Scientist: The target is a winged helix-turn-helix transcriptional regulator from Gammaproteobacteria: MLSVIAQTLAQNAPVNASVNAPVNVTGLKTPEALLRLLHDNNQLTRQQLADILGKDVRTIARALAKLQQAGKLTRIGSDKTGHWEVHL

The starting binder is a nanobody, numbered sequentially along its chain: QVQLQESGGGLVQAGGSLRLSCAASGYSSIIYRMGWYRQAPGKEREFVAAIALVGRTRYADSVKGRFTISRDNAKNTVYLQMNSLKPEDTAVYYCAATSISNLKGLYWGQGTQVTVSS

Predicted complex (target, then binder):
């Protein structure tokens, strides 16, 4: 088991001018939380999403599949090296 | 840029309690993990406690049962309740955080001194 703190990494430099208010994705339904997380980092893996939301990876996989089927999300490339494209 | 500001350090007698706070500001994405490290003089910085966005916690064995980490996601603030303090807990306590936008990064606060006298 890898240490959670040893996995902490540098912040990207998002370009928006958002204020300092935190975003509480834990109050969102899973599909909306996934879209918000993938908007912030479109390279998150299914396992990373599961870890972040505290859910089983199969639950995450089903929710992602529903979003793809609804046209809200597209997977570009492989599970390991690809990324997500979030659609409005 | 994430900025972290610790508070709540000070001098306390052994057996006493302190509560540390760390507020994050200046960010534009979700703060994924927040936690605490500590460093005593002449020693390596060591992990104390961490809390994930969904509230899952992790503690160093040396503080388990005595320290409690919590967070307020609406305020992007993490707290460390330190009970049953021992002289061995004397250190500078550093807040640490990572954001969703870059899971490889670690932001550090400036540190707050905790001194436990016998």
């Amino acid at each position: 088991m890898l240490s959670v703190i040893a996995q902490t990494l540098a912040q990207n430099a998002p370009v928006n001018a958002s204020v300092n208010a935190p975003v509480n994705v834990t109050g969102l339904k899973t599909p909306e939380a996934l879209l918000r997380l993938l908007h912030d980092n479109n390279q998150l893996t299914r396992q990373q999403l599961a870890d972040i939301l505290g859910k089983d990876v199969r639950t995450i996989a089903r929710a992602l599949a529903k979003l793809q089927q609804a046209g809200k999300l597209t997977r570009i490339g492989s599970d390991k090296t690809g990324h997500w494209e979030v659609h409005l | 840029q994430v900025q972290l500001q610790e508070s709540g350090g000070g001098l306390v007698q052994a057996g006493g309690s302190l509560r540390l706070s760390c507020a994050a500001s200046g960010y534009s994405s979700i703060i994924y993990r927040m936690g605490w490290y500590r460093q005593a003089p002449g020693k390596e910085r060591e992990f104390v406690a961490a809390i994930a966005l969904v509230g899952r916690t992790r503690y160093a064995d040396s503080v388990k049962g005595r320290f409690t980490i919590s967070r307020d996601n609406a305020k992007n603030t993490v707290y460390l309740q330190m009970n049953s303090l021992k002289p061995e807990d004397t250190a500078v306590y550093y807040c640490a955080a990572t954001s969703i936008s870059n899971l490889k990064g670690l932001y550090w606060g400036q540190g707050t001194q905790v001194t436990v006298s016998s």

Colleague: All the structures and binding outcomes here are computed, and none is measured.

Scientist: Quick check on A52D: predicted gain, loss, or wash?

Colleague: Gain, so it becomes the current lead. Neither alanine nor aspartate at this CDR2 position holds a steady contact with the target. The binder repositions, though: its Ile30 now meets target Arg36, and its Arg56 hydrogen-bonds to the backbone of target Asp51. The benefit is probably indirect.

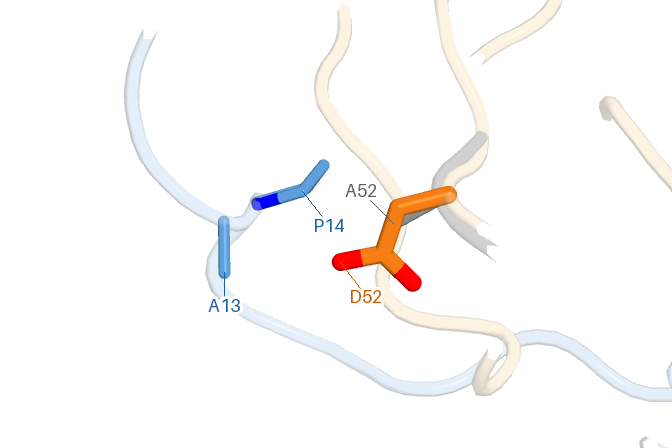
A52D near target Ala13 and Pro14, with the old binder overlaid on the new pose, the old side chain gray, the new one orange and target residues blue. Dashes in these pictures mark polar contacts in a single prediction; the text goes by what most predictions agree on, which may be fewer bonds.

Scientist: How does G35L+I100F stack up against the current lead?

Colleague: Far behind in predicted binding, with no reliable placement. In CDR3, Ile100 rests against target Leu37 and Ile52, and its backbone hydrogen-bonds to target Asn41. A phenyl ring may fit that patch poorly, but replacing CDR1's noncontacting Gly35 could also disturb the nanobody itself.

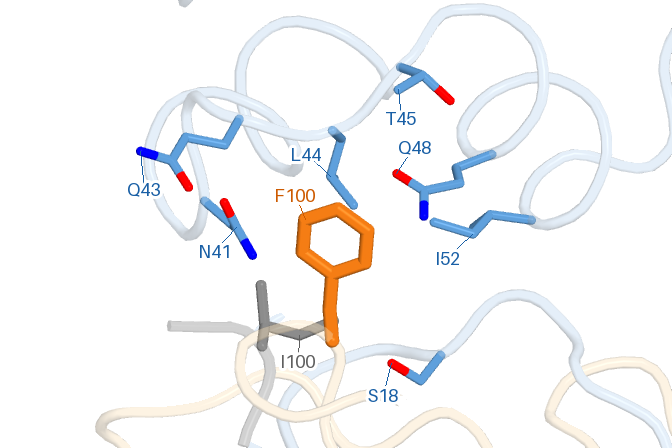
I100F with target Asn41, Leu44, Gln48 and Ile52.

Scientist: Does L53F+S101D impair predicted binding?

Colleague: Yes, severely, and the model cannot settle on a complex. CDR2's Leu53 makes a hydrophobic contact with target Val25, while CDR3's Ser101 grazes target Asp40 and Asn41. Phenylalanine could crowd the first site, or aspartate could repel Asp40 at the second.

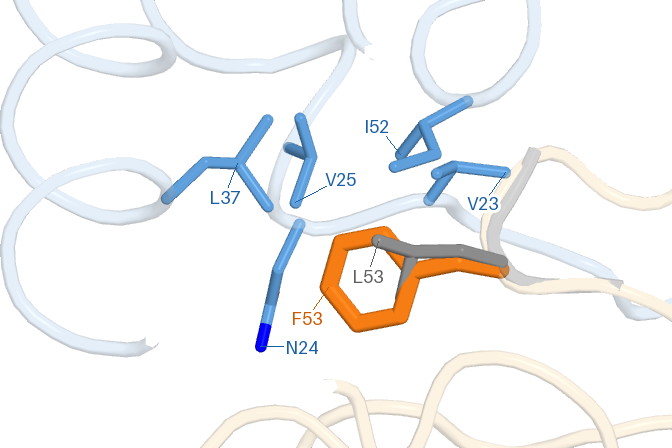
L53F overlaid on the earlier pose, near target Val23, Val25 and Leu37.

Scientist: Is A97E+T98L+I100Y a predicted gain, loss, or wash?

Colleague: A large loss, with no dependable pose. Ala97 and Thr98 have no steady target contacts, but changing them may reshape CDR3. Tyrosine again puts a ring where Ile100 meets target Leu37 and Ile52. That suggests a preference for an aliphatic side chain, although neither aromatic edit comes alone.

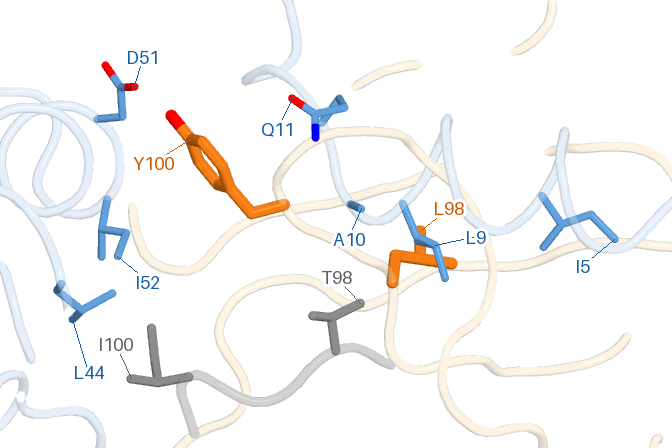
I100Y and T98L overlaid on the earlier pose, near target Leu44, Asp51 and Ile52.

Scientist: Where does Y32D+Y59F stand against the current lead?

Colleague: Far behind, by prediction, and its docking is uncertain. CDR1's Tyr32 lies against target Ile52, and aspartate swaps that broad ring for a small charged group ill suited to a hydrophobic neighbor. That seems likelier to matter than removing a hydroxyl from CDR2's noncontacting Tyr59, but the edits aren't separated.

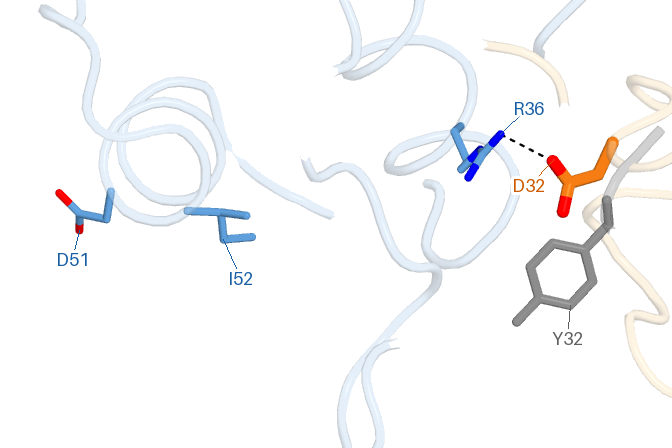
Y32D with target Arg36, Asp51 and Ile52.

Scientist: Is R33P+A96G+S101H expected to impair binding?

Colleague: Yes, greatly; no convincing complex emerges. Of the original residues, only Ser101 reaches the target, lightly, at Asp40 and Asn41, where histidine may be too bulky. Proline at 33 in CDR1 and glycine at 96 in CDR3 could also unsettle the backbone supporting those loops.

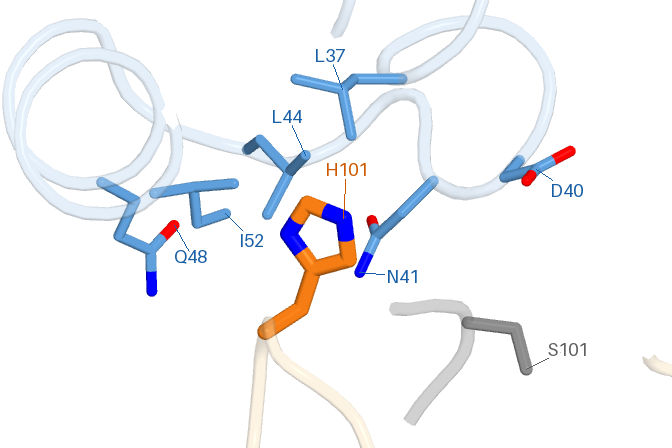
S101H overlaid on the earlier pose, near target Asp40, Asn41 and Leu44.

Scientist: What's the prediction for D52E: gain, loss, or wash?

Colleague: A wash, so Asp52 stays. Glutamate keeps the charge and reaches farther, just brushing target Asp51 in a shifted pose, whereas aspartate has no steady partner. Either acid appears acceptable here.

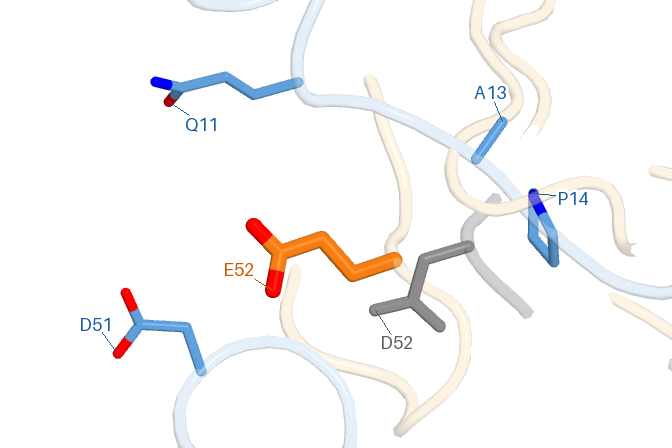
D52E with target Gln11, Ala13, Pro14 and Asp51.

Scientist: How does Y32M+G55Y compare with the current lead?

Colleague: Its predicted binding is far behind, and its placement is unreliable. Methionine is hydrophobic but lacks the flat ring that Tyr32 sets against target Ile52. Meanwhile, CDR2's noncontacting Gly55 acquires a bulky side chain that the loop may not accommodate. Either could be responsible.

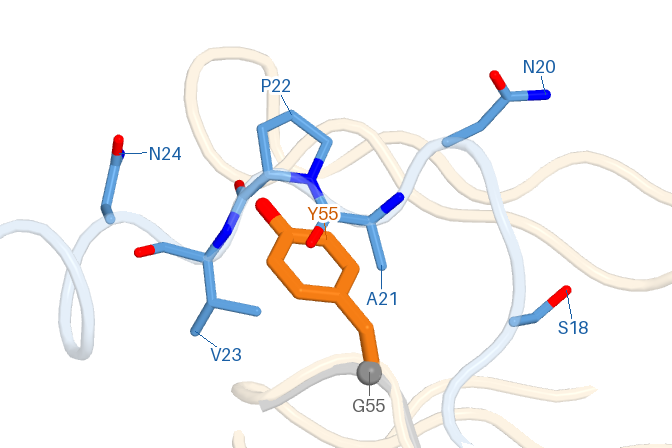
G55Y overlaid on the earlier pose, near target Asn20, Pro22 and Asn24.

Scientist: Does G55S impair binding in the model?

Colleague: No, it stays about level, and the current lead is unchanged. The pose moves, but serine, like glycine, has no steady target contact. So position 55 doesn't seem to require glycine.

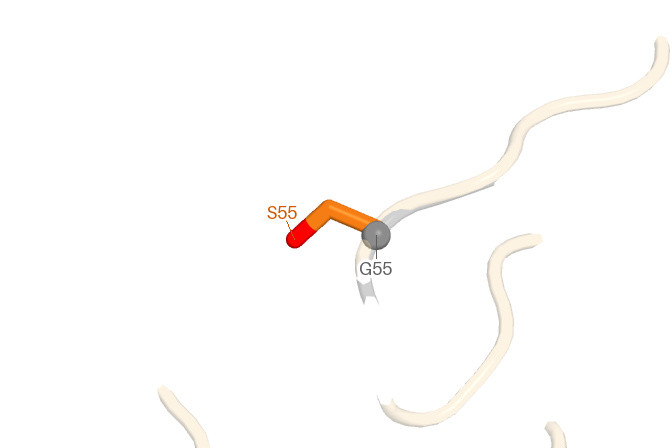
G55S with the old binder overlaid on the new pose and no target residue close enough to draw.

Scientist: Quick check on S29K+I30K: computed gain, loss, or wash?

Colleague: A heavy loss, without a trustworthy pose. In CDR1, Ser29 skims target Asp40, while Ile30 nestles against target Arg36, Leu37 and Asp40 and hydrogen-bonds to Asp40 through its backbone. Lysines might seem to complement that aspartate, but they plausibly sacrifice hydrophobic packing and bring positive charge near Arg36.

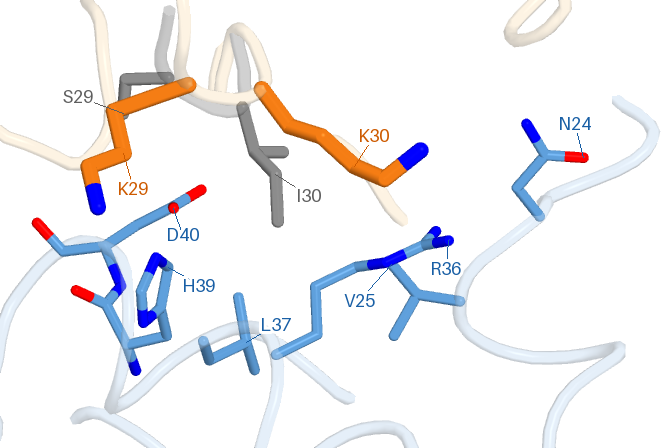
I30K and S29K overlaid on the earlier pose, near target Arg36, Leu37 and Asp40.

Scientist: How does I30L+R56K stack up?

Colleague: Behind the current lead in predicted binding. In a shifted pose, Leu30 keeps the backbone bond to target Asp40 and the contact with Arg36. It picks up target Val25 but stops packing against Leu37 and Asp40, while binder Ser29 settles closer to Asp40. Lys56 loses arginine's hydrogen bond to target Asp51. Both edits are conservative, yet each position gives something up.

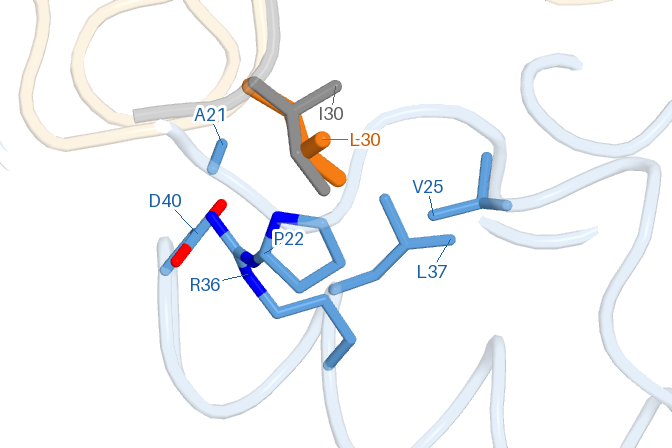
I30L with the old binder overlaid on the new pose, near target Val25, Arg36, Leu37 and Asp40.

Scientist: Does R56L impair predicted binding?

Colleague: Yes, drastically, leaving no credible docking. This lone edit shows that position 56 matters. Leucine's side chain cannot hydrogen-bond to the backbone of target Asp51, and lysine doesn't keep that bond either, so arginine's reach and guanidinium group may be what counts.

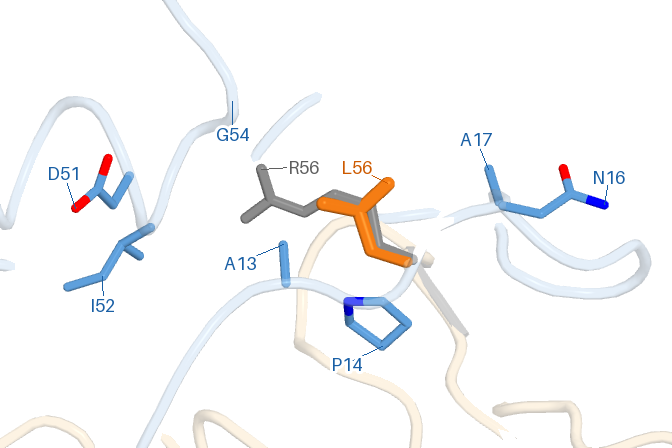
R56L overlaid on the earlier pose, near target Asp51, Ile52 and Gly54.

Scientist: Is G26Y+S29G a modelled gain, loss, or wash?

Colleague: Gain, and this mutant becomes the current lead. Position 26 has no steady target contact before or after. The pose adjusts, and Gly29 lightly meets target Arg36 as well as Asp40. Glycine may help CDR1 settle, but these contacts explain little, and neither edit can take sole credit.

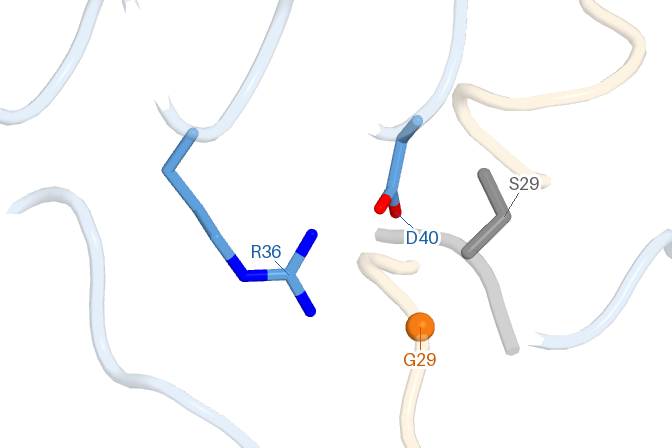
S29G with the old binder overlaid on the new pose, beside target Arg36 and Asp40.

Scientist: How does G29F+S101E fare against the current lead?

Colleague: It is predicted to fall far behind, with no clear binding position. Gly29 borders target Arg36 and Asp40, and Ser101 borders target Asp40 and Asn41. Both spots may need small residues, and glutamate also risks repelling Asp40.

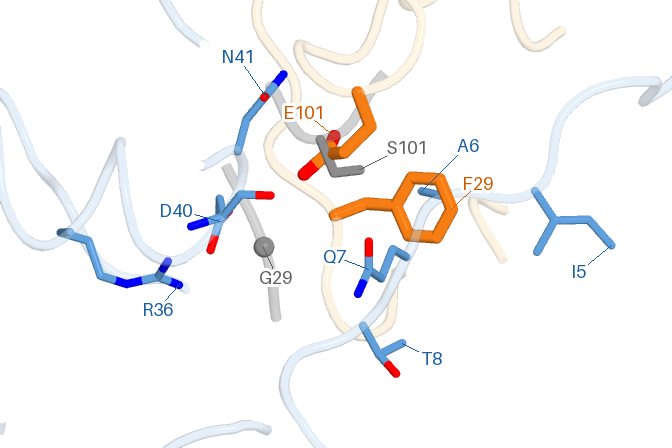
S101E and G29F overlaid on the earlier pose, near target Arg36, Asp40 and Asn41.

Scientist: Is S28V+L103Y predicted to impair binding?

Colleague: Yes, substantially. CDR3's Tyr103 retains leucine's contact with target Leu44 and adds Gln48 and Ile52. But the pose shifts: CDR1's Val28 meets target Val19, the backbone hydrogen bond from Ser28 to target Arg36 disappears, and framework Asn73 leaves target Asn24. The new packing apparently doesn't make up for those losses.

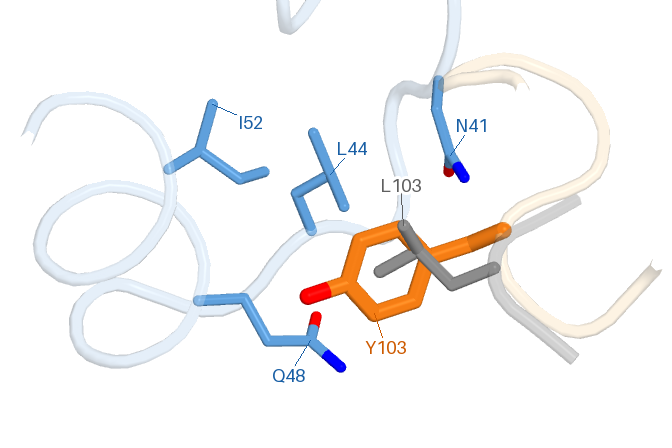
L103Y with target Asn41, Leu44, Gln48 and Ile52.

Scientist: And Y32F+S99T+L106K: predicted gain, loss, or wash?

Colleague: Gain, making it the current lead. Phe32 keeps the contact with target Ile52, suggesting that tyrosine's hydroxyl is dispensable. CDR3 positions 99 and 106 have no steady target contacts before or after. As the pose shifts, binder Ile30 also reaches target Val23. That may help, but the gain belongs to the edits together.

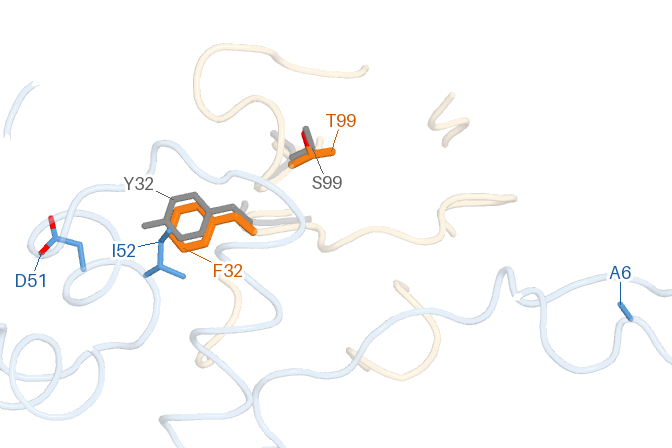
Y32F and S99T with target Ala6, Asp51 and Ile52.

Scientist: Which design comes out best overall?

Colleague: That last mutant, carrying G26Y+S29G+Y32F+A52D+S99T+L106K. It has a confidently modelled interface and far better predicted binding than the start: QVQLQESGGGLVQAGGSLRLSCAASYYSGIIFRMGWYRQAPGKEREFVAAIDLVGRTRYADSVKGRFTISRDNAKNTVYLQMNSLKPEDTAVYYCAATTISNLKGKYWGQGTQVTVSS

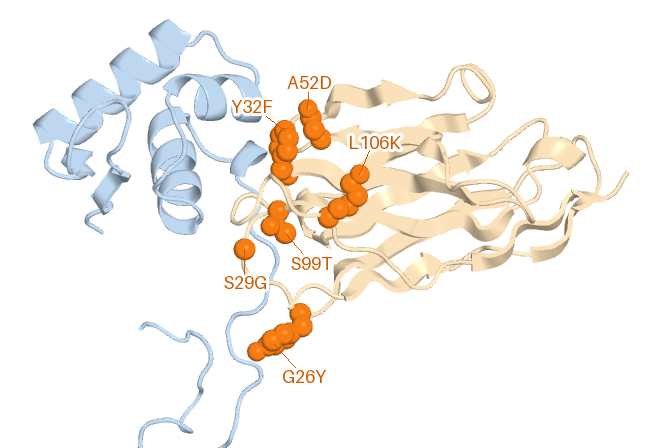
The whole final complex, with the target pale blue, the binder pale orange and side chains that differ from the start as orange spheres.

Scientist: So what does this target want from a binder?

Colleague: The predictions favor hydrophobic side chains against its helices. Binder Ile30 covers target Val23, Val25, Arg36, Leu37 and Asp40, and Ile100 covers target Leu37, Asp40 and Ile52. An aromatic ring at 32 also meets Ile52, while Leu53 lies against target Val25 and Thr26, and Val54 against the target's Leu53. At the edge, binder Tyr26 and Asn76 touch target Asn20 and Pro22, respectively.

Hydrogen bonds appear to steady that arrangement. The binder's backbone at 28, 30 and 100 bonds to target Arg36, Asp40 and Asn41, respectively, and binder Asn73 bonds to target Thr26. Arg56 bonds to the backbone of target Asp51 and is especially worth keeping.

The predictions also favor an acid at binder position 52 and small residues at 29 and 101. They argue against charge at 30 or 32, aromatic rings at 53 or 100, and bulk or negative charge beside target Asp40, although those cautions all come from combined edits.